# Substitutions in a minibinder against an IPT/TIG domain-containing protein

The target is an IPT/TIG domain-containing protein from a Gemmatimonadota bacterium.

Target sequence: MPGSYALKSFCSGTKPDRAGTSGNNITITGTNAIGNFSASVTSQGITTNYSGTYSTTPPDGITVHLTSPLPTDLVGTYRLRNDSLAVSGTVAGQRLSLVGTRVP

Starting binder sequence: SALAFLKEQRNQFESAYRSLSKLLKELEKKGSDDKEVIRKIREALNNLSNQMDFNMVLIKAAEAKSQ

A model of the two together, with the target as the first chain:
């Protein structure tokens, strides 16, 4: 799971994200089982920096502990392919999903 | 505070969304030929909407914790 990812989609609820996310990124450190992440997402000059930790439970369970900008948990599932990471789950009752592709 | 920061960001997102929405309406009303610009504005509005939705999720979570 560690690596740098370009954020390719980010959906809240049922809304598709088709615009791509050039310049939006996620950096993951640690192992497939436990680690840290940081992300920088900019829309129309408004930047939000996200950070926290994650842990996984076989076969595909993930818990993401966001610490900034607000302590909260995403509980869900992940799929990791060679250069693609997909995460989906819920935060405070709201469905979220994201897809990132590994940057060389 | 985290809640105050999130609400300030919400105001920024809402202002940007209103400005882009107004621009899009003006371009469509004038019958602008530049379909690429219109498409890019619609993409930006969609990206803003996703960020606004997640921002609101965090605001609601913060408000629930402050009980």

All structures and outcomes here are computed predictions, untested by experiment.

## Q12M and E43Q

Is predicted binding diminished by Q12M with E43Q? No, it is undiminished. In the binder's first helix, Met12 rests against target Ile46 as Gln12 does. In its second helix, Gln43 gives up Glu43's contact with target Ala19, apparently at little cost. The starting design stays.

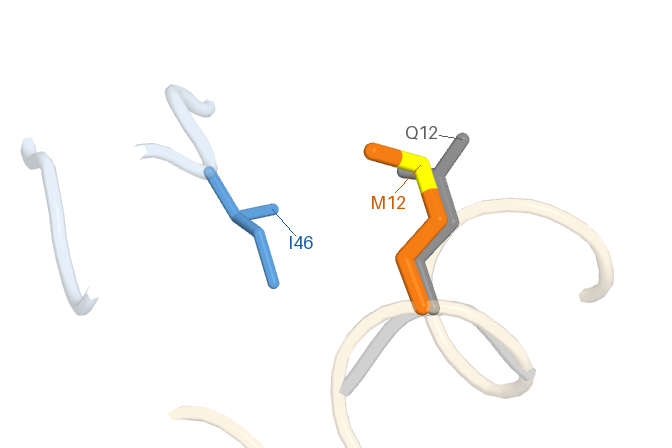
Q12M beside target Ile46, with the old side chain gray, the new one orange and target residues blue. Throughout, dashed lines are the polar contacts of just the one model drawn; the text counts only contacts that most of the models share.

## F5Y

Does F5Y help or hurt predicted binding? Neither. Either aromatic ring in the first helix lies against Pro69 in a target loop, and the added hydroxyl finds no partner here. Binder Phe54 picks up target Val91, but the substitution is not kept.

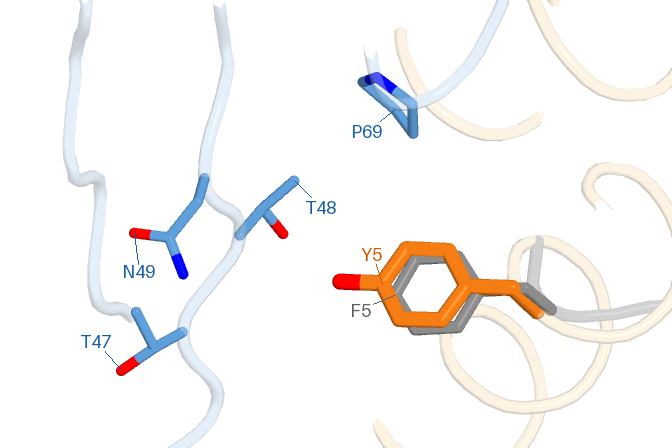
F5Y near target Thr48, Asn49 and Pro69.

## E43I

Would ordering E43I give me a better binder? No, a predicted equivalent, so it is set aside. Glu43 leans on target Ala19, while Ile43 only grazes Arg18 and Ala19. A hydrophobic side chain seems to find little to bury against this loop.

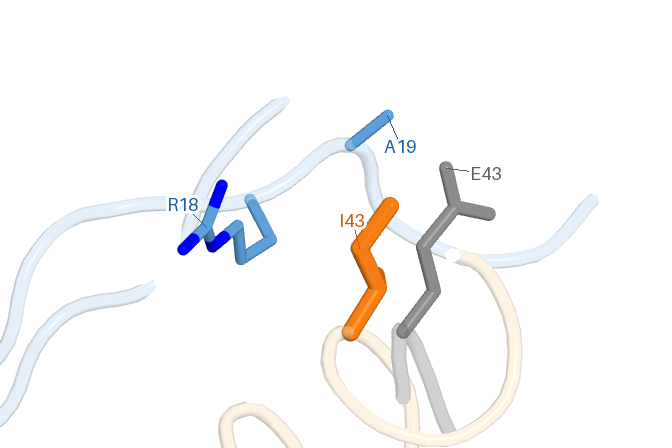
E43I beside target Arg18 and Ala19.

## A16S

How does A16S compare with the best design so far? It probably matches it, and is not adopted. Both alanine and serine in this first-helix position merely brush target Gln44 and Ile46, so the hydroxyl appears to add nothing.

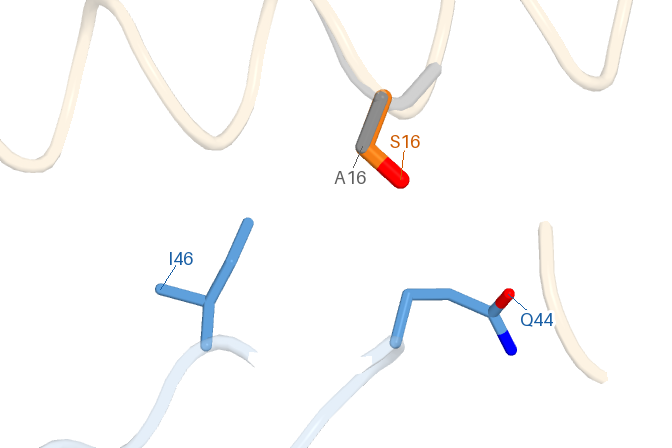
A16S beside target Gln44 and Ile46.

## L58R

Does L58R gain or lose affinity? It is predicted to lose a great deal, and is dropped. Leu58, in the second helix, nestles against target Leu66, Pro69 and Leu70. With arginine, the binder has no reliable placement, plausibly because this greasy patch cannot accommodate a long, charged side chain.

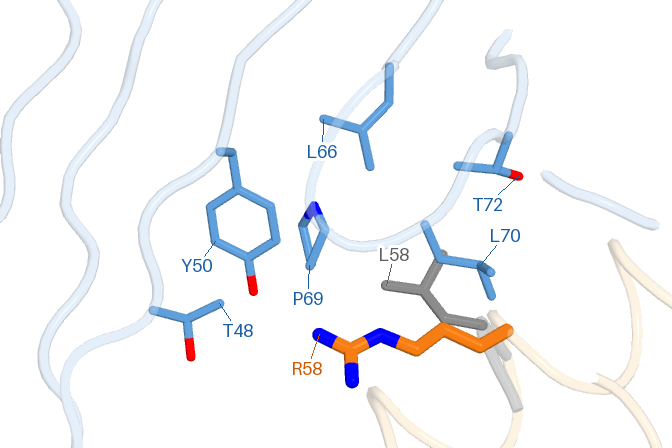
L58R among target Tyr50, Leu66, Pro69 and Leu70.

## A44W

Is predicted binding diminished by A44W? No, it is about the same. Tryptophan in the second helix only skims target Gln44, as alanine does, so its bulk seems unused. Binder Phe54 again reaches target Val91, but Ala44 stays.

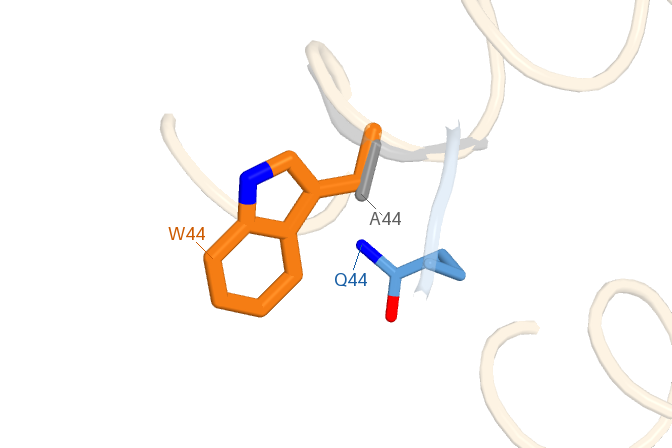
A44W beside target Gln44.

## V57A and L58R

Does V57A with L58R help or hurt? It hurts badly in the prediction, leaving the binding position uncertain, and neither is kept. Binder Val57 normally meets target Val91 and Gln94, next to Leu58's patch. Shrinking it fails to rescue Arg58, which is damaging enough alone to hide alanine's effect.

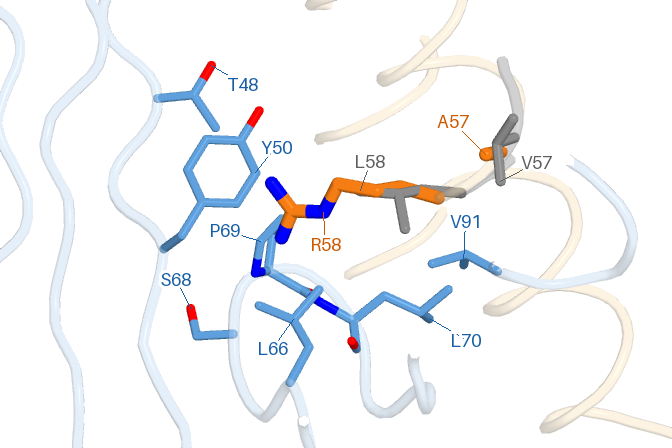
V57A and L58R, laid onto the earlier design's pose, near target Leu66, Leu70 and Val91.

## F13L

Would ordering F13L give me a better binder? No, a worse one is predicted, so Phe13 stays. Both first-helix side chains contact target Ile46, and binder Gln51 even gains a hydrogen bond to target Ser43. The contacts do not explain the loss, though the broader ring may cover Ile46 better.

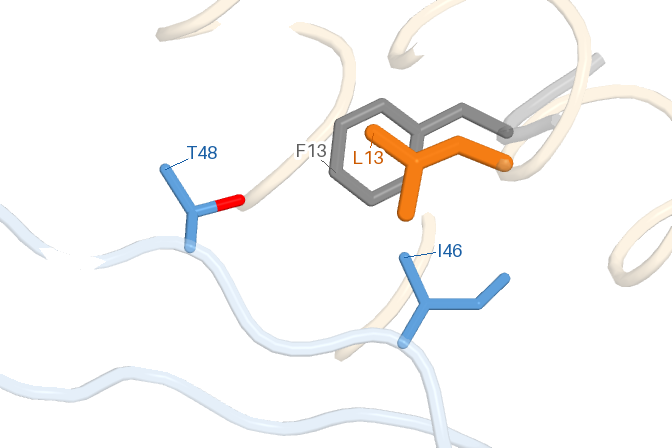
F13L beside target Ile46 and Thr48.

## Q9K and E43D

How does Q9K with E43D compare with the best design so far? It probably outperforms it, and both substitutions carry forward. In the first helix, Lys9 keeps Gln9's hydrogen bond to the target's Thr47 backbone but loses the one to Thr48. The shorter Asp43 hardly reaches target Arg18 and Ala19, while binder Asn47 gains a hydrogen bond to target Ser43. Neither substitution can be credited alone.

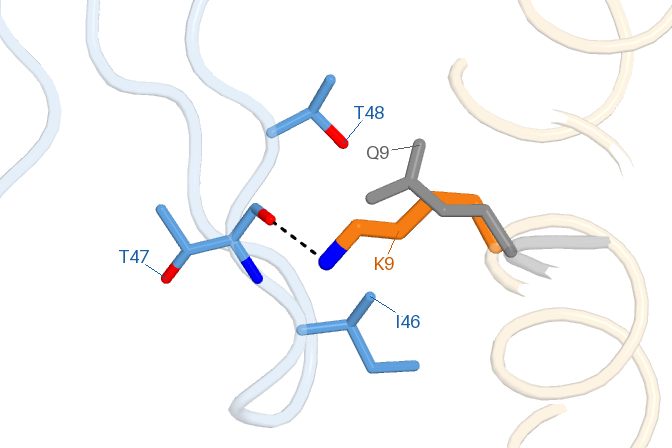
Q9K beside target Ile46, Thr47 and Thr48.

## L58A

Does L58A gain or lose affinity? It loses heavily in the prediction, and is discarded. Binder Leu58 sits against target Leu66 and Leu70, whereas the alanine design finds no dependable placement. A methyl group is presumably too small to fill this hydrophobic site.

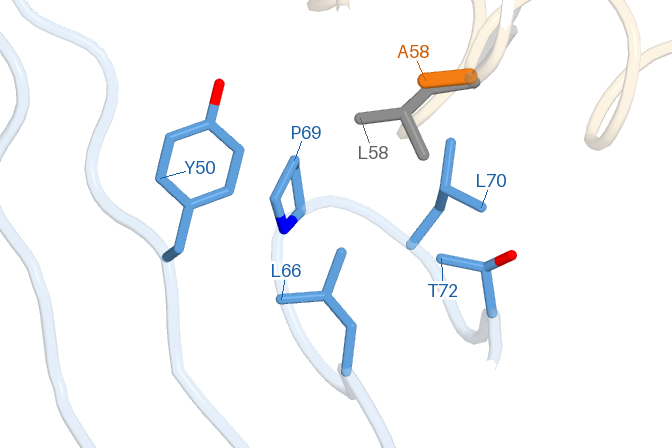
L58A among target Tyr50, Leu66 and Leu70.

## D53N

Is predicted binding diminished by D53N? No, it is enhanced, and this becomes the best design so far. The second helix trades Asp53's salt bridge with target Lys15 for Asn53's contact with target Ser12, including a hydrogen bond to its backbone. Binder Asn46 now meets Lys15. A neutral amide, which can donate as well as accept hydrogen bonds, may suit this loop better.

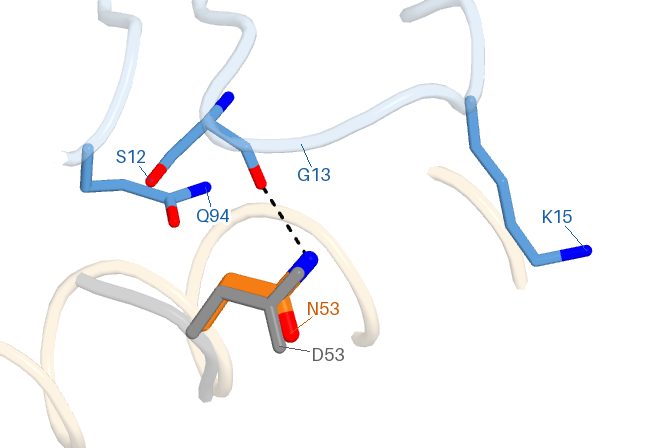
D53N beside target Ser12 and Lys15.

## F5Y and K65M

Does F5Y with K65M help or hurt predicted binding? It helps, and both carry forward. Binder Tyr5 keeps the contact with target Pro69, adds Thr48 and hydrogen-bonds to the Asn49 backbone. Near the second helix's end, Met65 lies against target Pro71, replacing Lys65's hydrogen bond to that backbone. Binder Asn47 also gains contact with target Asp17 and a hydrogen bond to the Gly20 backbone. F5Y alone is neutral in the starting design, so the gain may come from methionine or from the combination.

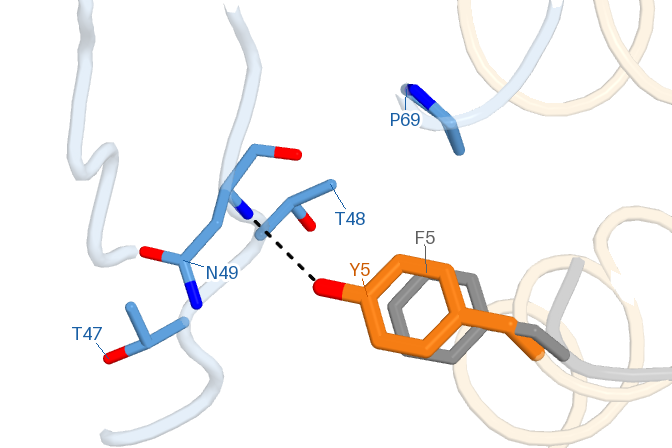
F5Y beside target Thr48, Asn49 and Pro69.

## Q51K

Would ordering Q51K give me a better binder? No, a worse one is expected, so Gln51 stays. Lysine in the second helix keeps glutamine's contact with target Phe10, adds Val41 and Ser43, and forms a salt bridge with Asp17. However, binder Asn47 loses its bond to the target's Gly20 backbone. That loss, or partly burying a charge, may outweigh the gains.

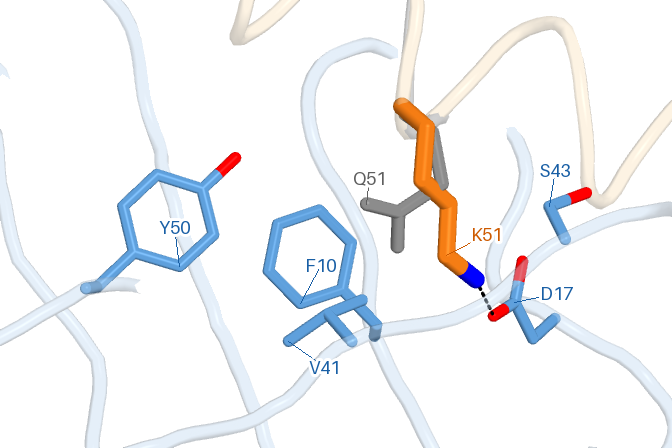
Q51K among target Phe10, Asp17, Val41 and Ser43.

## A16K and L58F

How does A16K with L58F compare with the best design so far? It probably falls far short, and neither is kept. Binder Lys16 reaches target Gln44, which alanine only brushes. Phe58 extends beyond target Leu66 and Leu70 to Tyr50, Thr72, Val91 and Leu96, yet binder Asn46 and Asn47 lose contacts with the target's Lys15–Gly20 loop. The larger ring may unseat the helix, although Lys16 could share the blame.

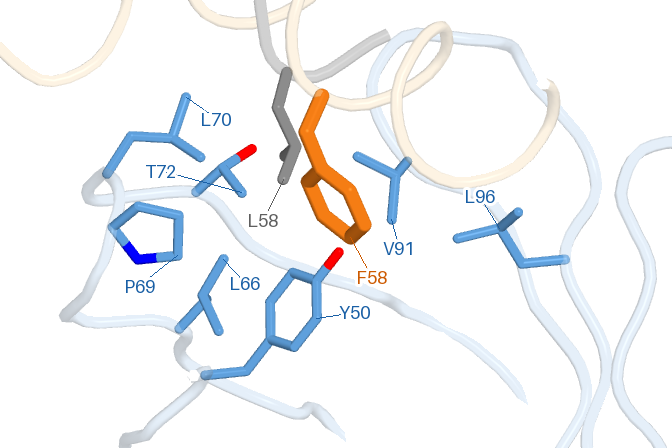
L58F among target Tyr50, Leu66, Leu70, Val91 and Leu96.

## N47P and Q51A

Does N47P with Q51A gain or lose affinity? A large loss is predicted, and both are dropped. Binder Asn47 hydrogen-bonds to target Asp17, Ser43 and the Gly20 backbone, while Pro47 only rests against Asp17 and may distort the second helix. Ala51 nearly loses Gln51's contact with target Phe10, and binder Tyr5 loses its backbone partner, target Asn49. Either substitution could be responsible.

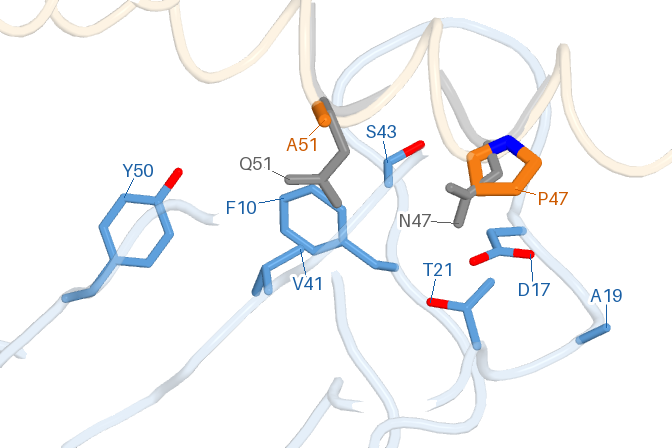
N47P and Q51A near target Phe10, Asp17 and Ser43.

## L6M

Is predicted binding diminished by L6M? Yes, so Leu6 stays. Methionine in the first helix keeps leucine's contact with target Pro69 and adds Leu70, but distant binder Asn47 loosens its hold on target Asp17 and Gly20. Extra reach at one end may disturb the fit at the other.

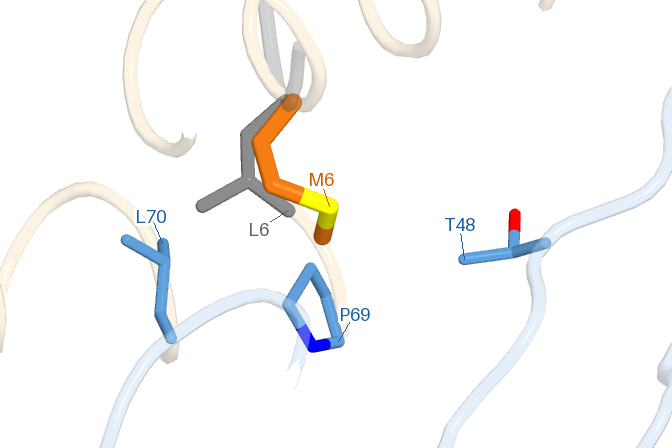
L6M beside target Pro69 and Leu70.

## Q12R and V57Y

Does Q12R with V57Y help or hurt predicted binding? Neither, and the pair is not adopted. Binder Arg12 stays against target Ile46 and adds a hydrogen bond to the Gly45 backbone. Tyr57 keeps valine's contact with target Gln94 but exchanges Val91 for Ser12, bonding to its backbone. The polar gains may simply offset lost hydrophobic packing.

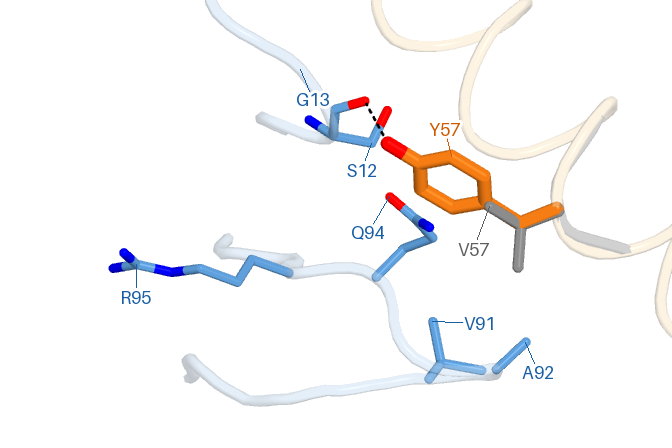
V57Y near target Ser12, Val91 and Gln94.

## F13I and N53E

Would ordering F13I with N53E give me a better binder? No, a far worse one is predicted, and neither is kept. Binder Ile13 still meets target Ile46. Glu53 loses asparagine's bond to the target's Ser12 backbone, reaching Phe10 and forming a salt bridge with Arg18. The binder shifts, breaking hydrogen bonds from its Tyr5 and Asn47. Both may contribute, since earlier designs favor phenylalanine over leucine at 13 and an amide over an acid at 53.

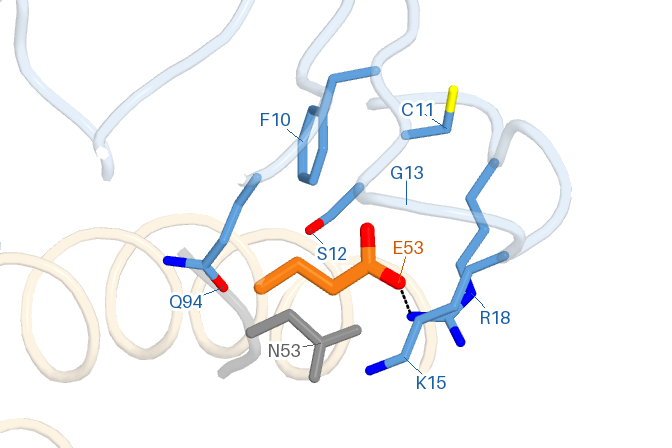
N53E near target Phe10, Ser12 and Arg18.

## K9L and N50K

How does K9L with N50K compare with the best design so far? It probably underperforms it by a wide margin, and both are dropped. Binder Leu9 cannot make lysine's bond to the target's Thr47 backbone. In the second helix, Asn50 touches target Phe10 and Cys11 and bonds to the Ser12 and Lys15 backbones; Lys50 trades all this for a salt bridge with Asp17. Binder Tyr5, Asn46 and Asn47 also lose contacts. The lost backbone bonds are a likely cause, though the substitutions cannot be separated.

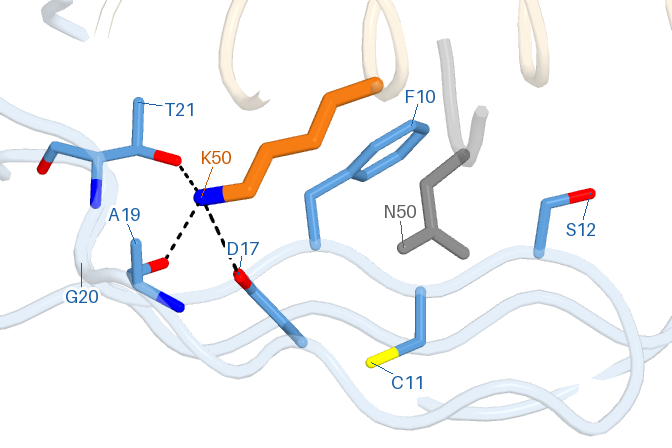
N50K near target Phe10, Cys11, Ser12 and Asp17.

## What this target wants from a binder

The best design overall carries F5Y, Q9K, E43D, D53N and K65M. It is predicted to bind far better than the starting design, with a confidently modelled interface.

Final binder sequence: SALAYLKEKRNQFESAYRSLSKLLKELEKKGSDDKEVIRKIRDALNNLSNQMNFNMVLIKAAEAMSQ

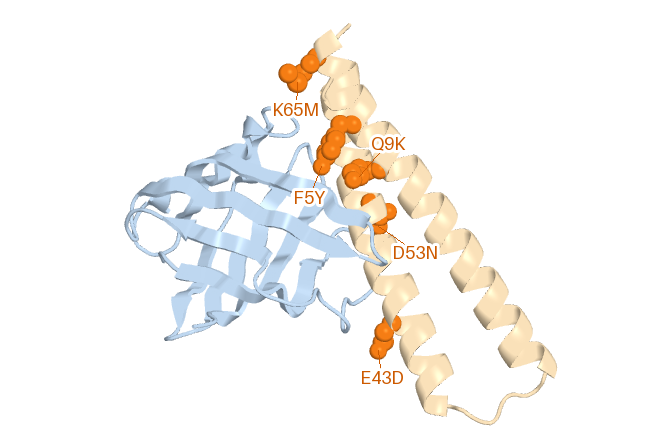
The final complex, with the target pale blue, the binder pale orange and side chains that differ from the start as orange spheres.

The predictions favor a closely fitted hydrophobic core. Binder position 58 wants leucine against target Leu66 and Leu70, with Phe54 nearby on target Phe10, Tyr50, Val91 and Leu96. Binder Phe13 on target Ile46 and Leu6 on target Pro69 both beat their replacements.

Around that core, the predictions favor hydrogen bonds to the target's backbone. These come from neutral amides at binder Asn47, Asn50 and Asn53 along the Ser12–Gly20 loop, and from binder Tyr5 and Lys9 along the Thr47–Asn49 strand. Binder Gln51 and Met65 add packing on target Phe10 and Pro71. Binder positions 12, 43 and 44 appear tolerant.

The predictions argue against shrinking or charging position 58, and less conclusively against enlarging it or putting proline at 47. They also discourage chasing salt bridges with the target's loop: every design that adds one to Asp17 or Arg18 fares worse, while giving up the one to Lys15 improves predicted binding.